# Mutating a nanobody against a Reyranella DUF6854 protein

Target, a DUF6854 domain-containing protein from Reyranella (possibly one domain of it): MTVTVVTRWTTPDAAASTAIAKRSKALWMKNGALDVRLNQIFTGPDTGNWLFIVVFADMAAYAKSFSTVSGSPDLQALLAENAKVGAVMHERMLLVGADI

Starting nanobody (VHH): QVQLVETGGGLVQAGGSLRLSCATSGFTGNPYFMGWYRQAPGKERELVASIINGRVTVYADSVKGRFTISRDNAKNTISLEMNSLKPDDTAVYYCNIILSILSYKPNWGQGTQVTVSS

Co-folded model of the target and the binder:
Amino acid sequence: MTVTVVTRWTTPDAAASTAIAKRSKALWMKNGALDVRLNQIFTGPDTGNWLFIVVFADMAAYAKSFSTVSGSPDLQALLAENAKVGAVMHERMLLVGADI
Amino acid sequence: QVQLVETGGGLVQAGGSLRLSCATSGFTGNPYFMGWYRQAPGKERELVASIINGRVTVYADSVKGRFTISRDNAKNTISLEMNSLKPDDTAVYYCNIILSILSYKPNWGQGTQVTVSS
């Protein structure tokens, strides 16, 4: 079953933050992600917020990638750049695929 | 302040067993991520075993079937049972916790040496 990490965040500078997100995608793809997507919420109470979505093949792939990337200098630099832009992380969820 | 103290390391012959323990304190609730890592001289620190969200266990391929991670919630300890030890298992073993999925901040112990003689 796939495992997906979804981060919901806001930014005052969409161009700057999406450029940083592109680099973050490259980092996660190098470290075991199957896919990385960036979506902007179009309806509902969080309209205009951004979702950064990282997909892994299974829980083992996620755990290995997470243990390598979390706290790494590369990730910390990207988080620091985003914070300097004014981006705010509001929520992060780990989703496990259901069989349907 | 989060504190982690590893114990149970030592010298053991190949084929032997050890049980590592990590005493945790300085936080409330269940950590999102709890893991054992190891680092041999000249190598990068690597994941050995982890418990995610208190429910799912993950093992490195090199230790599957030989090592077991567990948590005792009442005692706030994280354990690593190591069986059928090999010289390649020689390393400093560290426990790590990350309290919340929102924070990517690891909290590390000081480590305990495991030496497996051939």
């Amino acid at each position: 079953m796939t495992v997906t990490v979804v981060t919901r965040w806001t930014t005052p500078d969409a161009a700057a933050s999406t450029a940083i997100a592109k680099r973050s995608k490259a980092l996660w793809m190098k470290n075991g992600a199957l896919d990385v997507r960036l979506n902007q919420i179009f309806t509902g109470p969080d309209t205009g917020n951004w979702l950064f979505i990282v997909v892994f093949a299974d829980m083992a792939a996620y755990a290995k990638s997470f243990s390598t990337v979390s706290g790494s200098p590369d990730l910390q630099a990207l988080l620091a750049e985003n914070a300097k832009v004014g981006a705010v992380m509001h929520e992060r969820m780990l989703l496990v695929g259901a069989d349907i | 302040q989060v504190q982690l103290v590893e114990t149970g390391g030592g010298l053991v012959q190949a084929g032997g067993s050890l049980r590592l323990s990590c005493a945790t304190s300085g936080f409330t609730g269940n950590p999102y991520f709890m893991g054992w890592y190891r680092q041999a001289p000249g190598k990068e620190r690597e994941l050995v075993a982890s418990i995610i969200n208190g429910r799912v266990t993950v093992y490195a391929d090199s230790v599957k079937g030989r090592f077991t991670i567990s948590r005792d919630n009442a005692k706030n300890t994280i354990s690593l049972e190591m069986n059928s030890l090999k010289p390649d298992d020689t390393a400093v073993y560290y426990c790590n916790i990350i309290l919340s999925i929102l924070s990517y901040k690891p909290n590390w112990g000081q480590g305990t040496q495991v030496t497996v003689s051939s």

The site spans a helical face of the target, including Tyr62, Ala63, Phe66 and Ser67, and neighbouring strand residues such as Arg92 and Leu94. The binder meets it with all three CDR loops and part of its framework. Numbering is sequential along each chain and follows no antibody scheme.

None of these binders has been made or tested; structures and binding effects alike are computed. Each step mutates the parent sequence, meaning the best binder so far, which only an improved variant replaces.

## Step 1: leucine in place of Val56, isoleucine in place of Val58, phenylalanine in place of Tyr104

Both CDR2 valines touch target Met59, and Val58 also reaches target Ala60 and Ala63. In CDR3, Tyr104 lies against target Trp28, Phe66, Leu75 and Arg92, hydrogen-bonding to the last. Imagine a binder differing only by these mutations. How would its predicted affinity compare?

Prediction: Much lower. The variant has no reliable placement on the target, so these conservative changes cannot be judged separately.

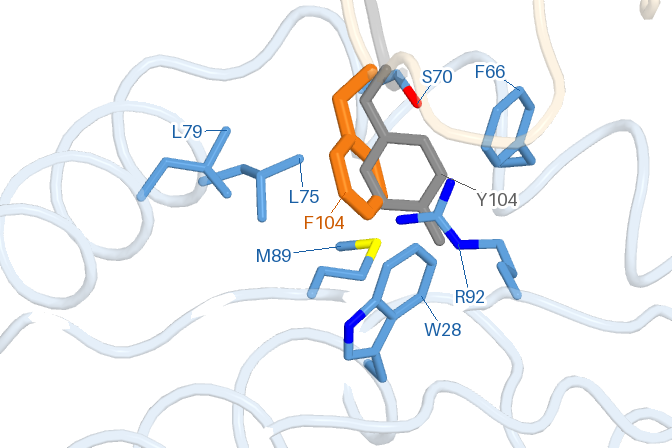
Phenylalanine in place of Tyr104 near target Trp28, Phe66 and Arg92, with the old side chain gray, the new one orange and target residues blue. Throughout, dashed lines are the polar contacts of just the one model drawn; some don't hold up in repeat predictions, and the text doesn't count them.

## Step 2: tryptophan in place of Tyr32, leucine in place of Phe33, phenylalanine in place of Tyr104

In CDR1, Tyr32 hydrogen-bonds to target Tyr62 and Phe33 rests on target Phe66. Tyr104 still bonds to target Arg92. Do these mutations do anything to modelled binding?

Prediction: Yes, they strengthen it, and all are carried forward. Trp32 keeps the bond and adds contact with target Phe66, while Leu33 meets target Ser67. Phe104 loses target Trp28 and Arg92 but gains Ser70 and Leu79. Broader nonpolar packing may help, though no single mutation can take the credit.

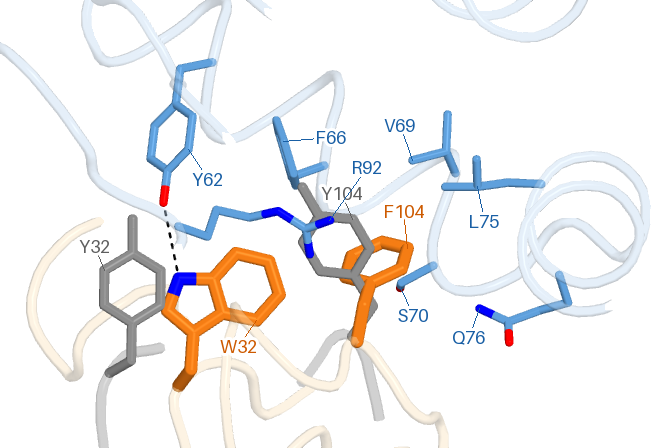
Phenylalanine in place of Tyr104 and tryptophan in place of Tyr32, near target Tyr62, Phe66 and Leu75.

## Step 3: tyrosine in place of Ile101

This CDR3 isoleucine touches target Phe66 and Arg92, and its backbone hydrogen-bonds to that arginine. Would the variant hurt the binder's predicted grip?

Prediction: No, it would improve it, and Tyr101 joins the parent sequence. The tyrosine only grazes target Tyr62, Arg92 and Leu94. However, binder Trp32 gains packing against target Tyr62 and Leu94, and Leu33 against target Phe66, while a few contacts elsewhere lapse. The benefit may be indirect, through a better-seated CDR1.

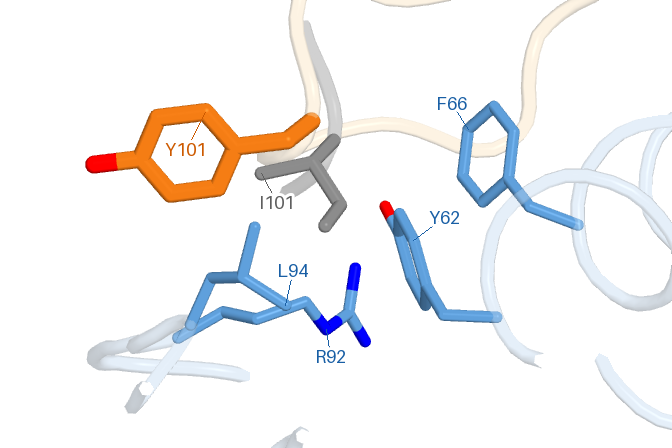
Tyrosine in place of Ile101, near target Tyr62, Phe66, Arg92 and Leu94.

## Step 4: arginine in place of Ile98, leucine in place of Tyr101, leucine in place of Pro106

Within CDR3, Ile98 now rests on target Phe66 and Ser70. Tyr101 grazes target Tyr62, Arg92 and Leu94, and Pro106 brushes target Ser70 and Gln76. How would this variant's predicted affinity compare?

Prediction: Far lower, with no trustworthy bound arrangement. A charge beside target Phe66 could be costly, but the other mutations may matter as much.

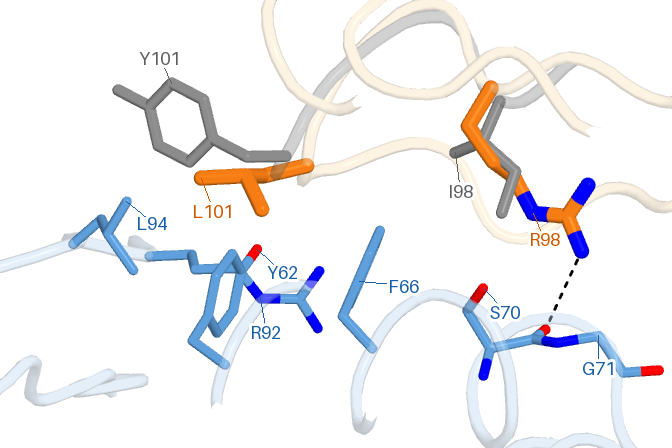
Leucine in place of Tyr101 and arginine in place of Ile98, near target Phe66, Ser70 and Arg92.

## Step 5: arginine in place of Leu33, glycine in place of Val58, phenylalanine in place of Leu102

Leu33 covers target Phe66 and Ser67, and Val58 meets target Ala63 and Lys64. Leu102, in CDR3, holds target Arg92 through packing and a backbone hydrogen bond. Do these mutations affect modelled binding at all?

Prediction: Yes, they weaken it greatly, and the binder's position becomes uncertain. Possibly arginine brings charge into a nonpolar contact while glycine leaves a gap.

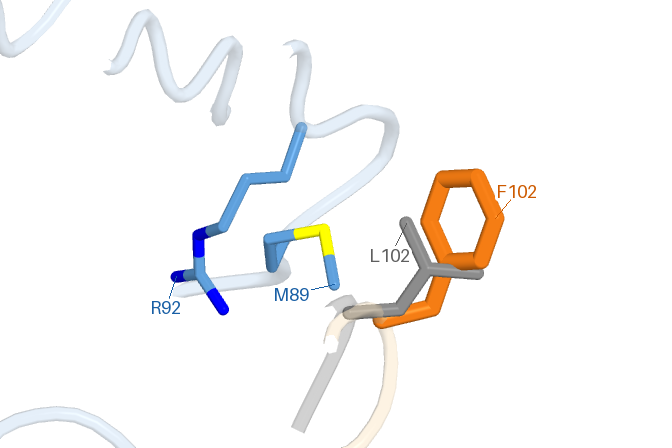
Phenylalanine in place of Leu102, overlaid on the parent's pose near target Met89 and Arg92.

## Step 6: tyrosine in place of Pro31, aspartate in place of Val58, tyrosine in place of Phe104

Pro31, in CDR1, has no lasting target contact, while Val58 meets target Ala63 and Lys64. Phe104 now nestles among target Trp28, Phe66, Ser70, Leu75, Leu79 and Arg92, its backbone bonded to target Gln76. Would this variant hurt the predicted grip?

Prediction: Yes, badly, and no dependable complex emerges. The starting binder docks with Tyr104, so suspicion leans toward the lost proline or the new charge.

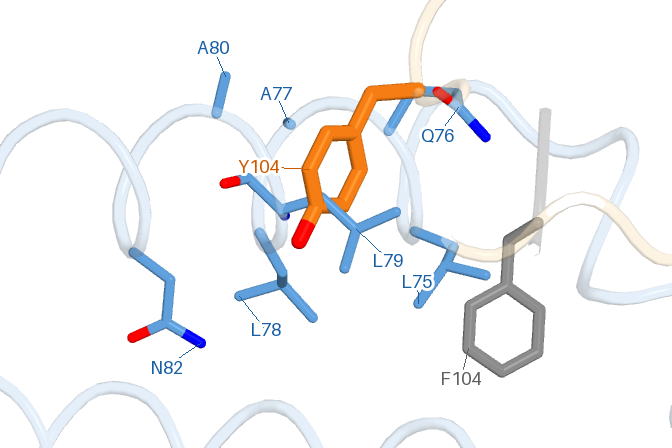
Tyrosine in place of Phe104, overlaid on the parent's pose near target Leu75, Gln76 and Leu79.

## Step 7: arginine in place of Trp32, proline in place of Leu33, isoleucine in place of Leu102

Trp32 bonds to target Tyr62 and lies against it, Phe66 and Leu94. Leu33 covers target Phe66 and Ser67, and Leu102 holds target Arg92. Imagine all these replaced together. How would predicted affinity compare?

Prediction: Much lower, without a credible docking position. CDR1 plausibly suffers both from losing a broad aromatic surface and from proline's constraint on the backbone.

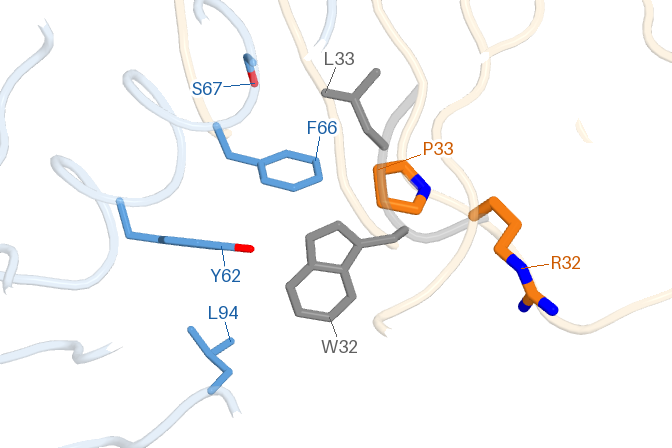
Arginine in place of Trp32 and proline in place of Leu33, overlaid on the parent's pose near target Tyr62 and Phe66.

## Step 8: valine in place of Pro106

This CDR3 proline only brushes target Ser70 and Gln76. Does the mutation do anything to modelled binding?

Prediction: Yes, it weakens it. Valine brushes the same residues, and binder Tyr101 even gains packing and a backbone bond with target Arg92. The contacts do not explain the loss; perhaps proline's rigidity helps shape the loop.

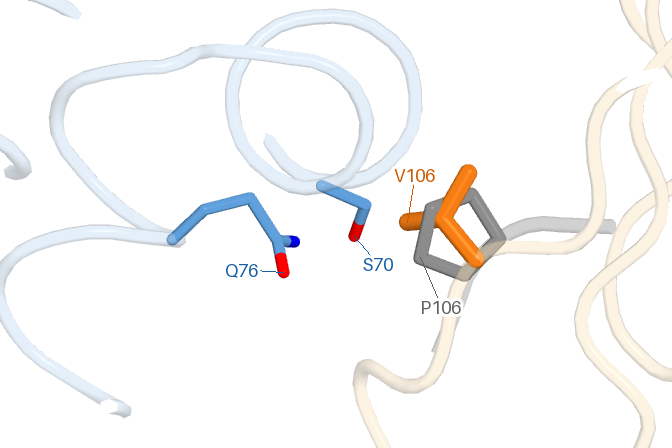
Valine in place of Pro106, near target Ser70 and Gln76.

## Step 9: aspartate in place of Ser50

Ser50, in CDR2, hydrogen-bonds to target Ser67. Would the variant hurt the predicted grip?

Prediction: Yes, severely, leaving no reliable placement. Aspartate can accept hydrogen bonds, but it is larger and charged, and this spot may be too enclosed for it.

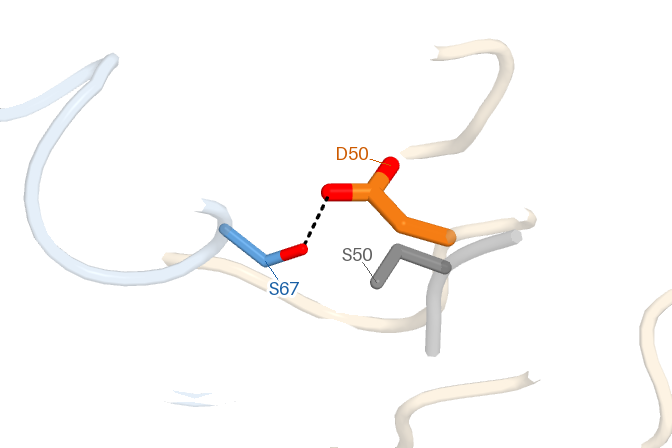
Aspartate in place of Ser50, near target Ser67.

## Step 10: leucine in place of Tyr101

Tyr101 makes only light contact with target Tyr62, Arg92 and Leu94. With this mutation alone, how would predicted affinity compare?

Prediction: Far lower. Leu101 gains packing and a backbone bond with target Arg92, while binder Leu102 shifts its packing from that arginine to target Met89 and Glu91. The contacts offer no clear cause, but tyrosine now outperforms both leucine and isoleucine, suggesting that its ring or hydroxyl helps organize the interface.

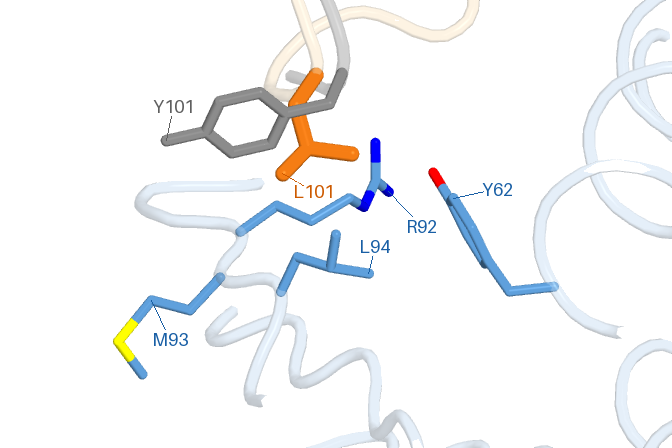
Leucine in place of Tyr101, near target Tyr62, Arg92, Met93 and Leu94.

## Step 11: aspartate in place of Ser50, tyrosine in place of Val56, glutamate in place of Tyr101

Ser50 bonds to target Ser67, Val56 touches target Ala63, and Tyr101 grazes target Tyr62, Arg92 and Leu94. Do these mutations change modelled binding?

Prediction: Yes, they weaken it sharply, and the docking is unresolved. Asp50 does this by itself, so little can be learned about its companions.

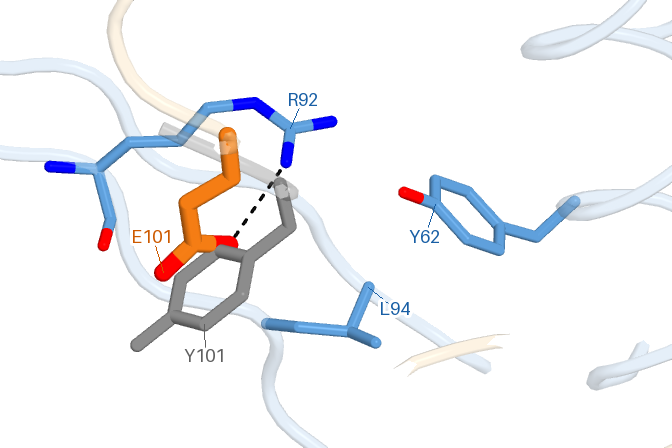
Glutamate in place of Tyr101, near target Tyr62, Arg92 and Leu94.

## Step 12: lysine in place of Ser50

The parent's serine still hydrogen-bonds to target Ser67. Would a long, positive side chain here hurt the predicted grip?

Prediction: Yes, greatly, with no convincing bound position. Since either charge fares poorly, the site probably needs something small and neutral.

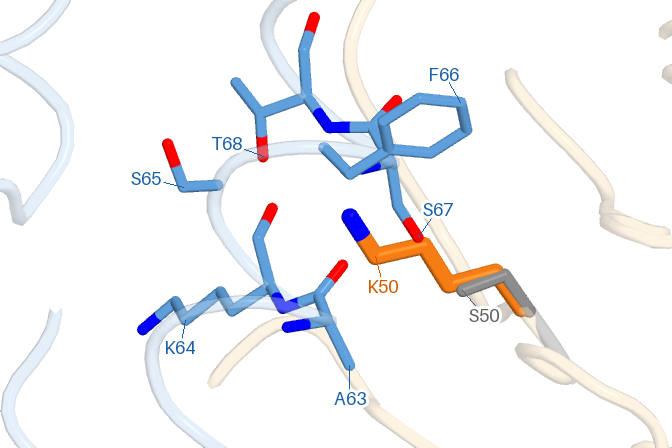
Lysine in place of Ser50, overlaid on the parent's pose near target Ala63, Lys64 and Ser67.

## Step 13: tyrosine in place of Leu102, aspartate in place of Ser103, tyrosine in place of Phe104

Along CDR3, Leu102 holds target Arg92 and Ser103 skims target Phe66 and Arg92. Phe104 sits in the pocket around target Trp28, Phe66, Leu75 and Leu79. Imagine this triple variant. How would its predicted affinity compare?

Prediction: Higher, and it becomes the parent sequence. Tyr102 keeps the packing and backbone bond with target Arg92, which Asp103 only skims. Tyr104 retains the pocket contacts and adds a hydrogen bond to that arginine, while binder Pro106 settles against target Gln76. The added bond and a nearby negative charge may both suit the arginine, but their effects are not separated.

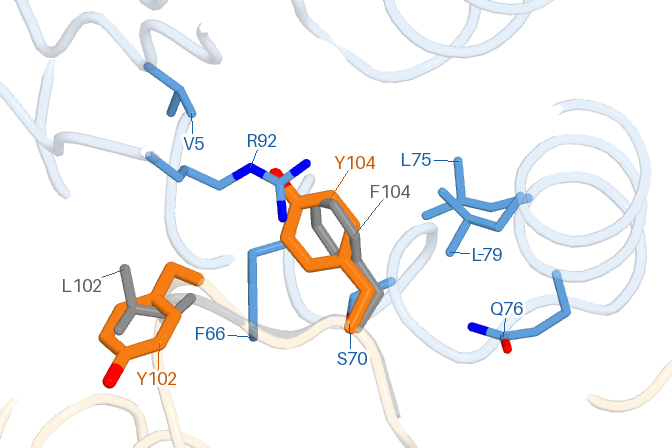
Tyrosines in place of Phe104 and Leu102, near target Phe66, Leu75, Leu79 and Arg92.

## Step 14: glutamate in place of Trp32, leucine in place of Ile52, tryptophan in place of Tyr102

Trp32 spans target Tyr62, Phe66 and Leu94. Ile52, in CDR2, touches target Ala63 and Phe66, and Tyr102 holds target Arg92. Do these mutations matter to modelled binding?

Prediction: Yes, they weaken it greatly. Glu32 makes no lasting contact, although Leu52 adds target Tyr62. Trp102 leaves target Arg92 for Met89, His90 and Glu91. Binder Ile98 also loses target Phe66, and Tyr104 loses target Trp28. Giving up the CDR1 ring and the backbone bond at 102 probably outweighs the new packing.

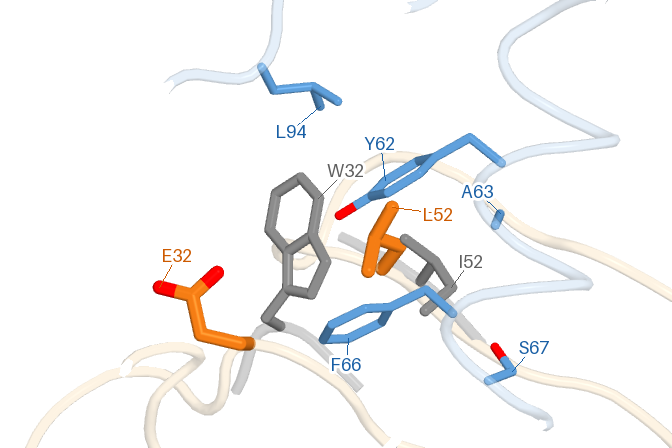
Leucine in place of Ile52 and glutamate in place of Trp32, near target Tyr62, Ala63 and Phe66.

## Step 15: lysine in place of Ser50, threonine in place of Ile52, methionine in place of Tyr101

Ser50 bonds to target Ser67, and Ile52 touches target Ala63 and Phe66. Tyr101 lightly contacts target Tyr62, Phe66, Arg92, Met93 and Leu94. Would this variant hurt the predicted grip?

Prediction: Yes, substantially, and its placement is unreliable. Lys50, damaging alone in the earlier parent, may be explanation enough.

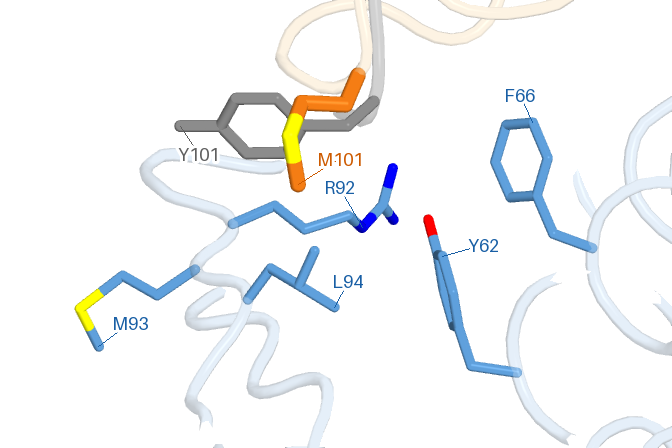
Methionine in place of Tyr101, overlaid on the parent's pose near target Tyr62, Arg92 and Leu94.

## Step 16: glutamate in place of Ser50, valine in place of Ile98, threonine in place of Tyr101

Ser50 bonds to target Ser67, Ile98 rests on target Phe66 and Ser70, and Tyr101 grazes the patch around target Arg92. How would predicted affinity compare after these mutations?

Prediction: Much lower, with no well-defined complex. This fits an intolerance of charge at binder position 50, though the smaller CDR3 residues may contribute.

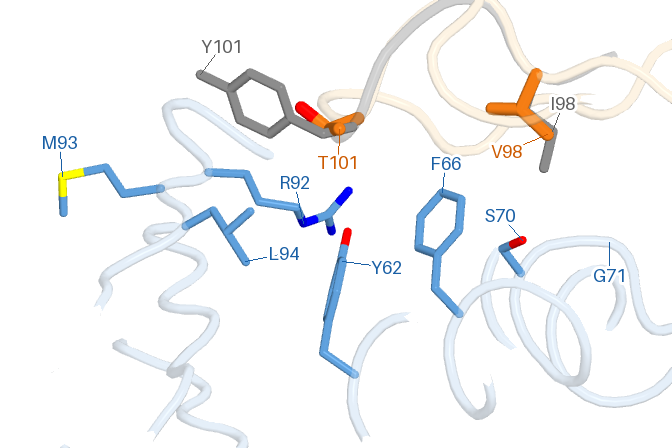
Threonine in place of Tyr101 and valine in place of Ile98, overlaid on the parent's pose near target Phe66, Ser70 and Arg92.

## Step 17: glutamine in place of Leu33, valine in place of Ile52, phenylalanine in place of Tyr101

Leu33 and Ile52 share target Phe66 and touch target Ser67 and Ala63, respectively. Tyr101 lightly meets the target strand at Arg92. Do these mutations alter modelled binding?

Prediction: Yes, they weaken it greatly. Gln33 hydrogen-bonds to target Ser67 and the Ala63 backbone, and Val52 shifts to target Met59. Phe101 lies against target Val5, Arg92, Met93 and Leu94, with a backbone bond to the arginine. Yet none touches target Phe66, and binder Ser50 and Leu47 lose target Ser67. The new contacts apparently cannot compensate for a loosened hold on the helix.

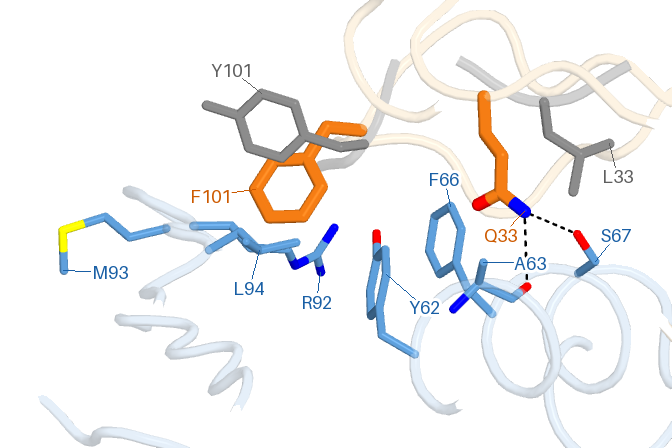
Phenylalanine in place of Tyr101 and glutamine in place of Leu33, near target Ala63, Phe66, Ser67 and Arg92.

## Step 18: histidine in place of Tyr102

Tyr102 lies against target Arg92 and bonds to it through the backbone. Would the variant hurt the predicted grip?

Prediction: No, binding should hold about steady, and the parent sequence stays. His102 loses the packing but keeps the hydrogen bond, suggesting that the backbone matters more here than the side chain.

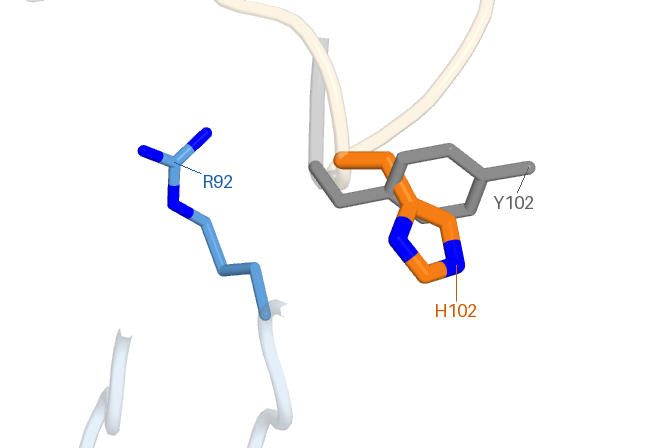
Histidine in place of Tyr102, near target Arg92.

## Step 19: leucine in place of Tyr104

Tyr104 touches target Trp28, Phe66, Ser70, Leu75, Leu79 and Arg92, with hydrogen bonds to Arg92 and, through its backbone, Gln76. Imagine only this residue changed. How would predicted affinity compare?

Prediction: Lower. Leu104 keeps the backbone bond and still touches target Phe66, Leu79 and Arg92. It loses target Trp28, Ser70, Leu75 and the bond to the arginine. Leucine probably underfills a pocket suited to an aromatic ring.

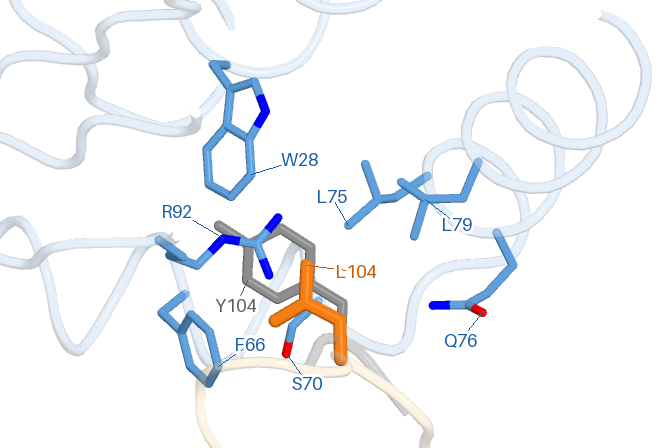
Leucine in place of Tyr104, near target Trp28, Phe66, Leu75 and Arg92.

## What the target wants from a binder

The best design overall comes from step 13: QVQLVETGGGLVQAGGSLRLSCATSGFTGNPWLMGWYRQAPGKERELVASIINGRVTVYADSVKGRFTISRDNAKNTISLEMNSLKPDDTAVYYCNIILSYYDYKPNWGQGTQVTVSS

It carries Trp32, Leu33, Tyr101, Tyr102 and Asp103, with position 104 restored to tyrosine. Its interface is modelled with confidence, and it is predicted to bind far better than the starting nanobody.

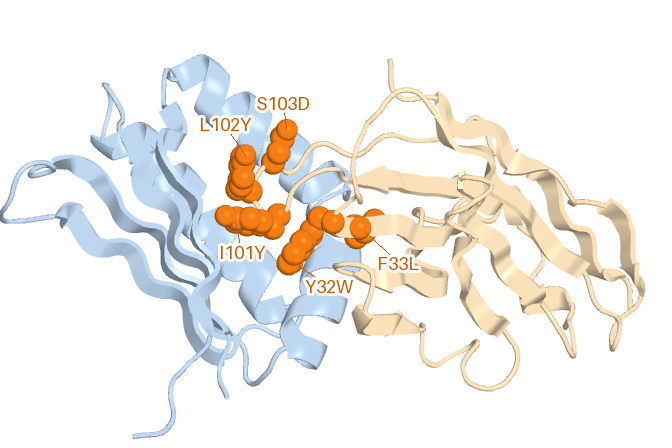
The final complex, with the target pale blue, the binder pale orange and side chains that differ from the start as orange spheres.

The predictions favor nonpolar cover around target Phe66, supplied by binder Trp32, Leu33, Ile52 and Ile98, with Val56 and Val58 beside target Ala63. Evidence for these individual side chains is tentative, because they change only in groups. Target Ser67 appears to want a small, neutral hydrogen-bonding partner, Ser50, supported by the binder's framework Tyr37 and Leu47.

In CDR3, the predictions favor an aromatic ring at 104, where tyrosine both fills the pocket and bonds to target Arg92. Position 102 accepts tyrosine or histidine with its backbone bond to that arginine intact. Tyr101 and Pro106 are worth keeping, although their modest contacts do not account for their predicted value.

The changes to avoid, on these predictions, are a charged residue at binder position 50, leucine at 101 or 104, valine at 106, and combinations that uncover target Phe66, even when they add hydrogen bonds elsewhere.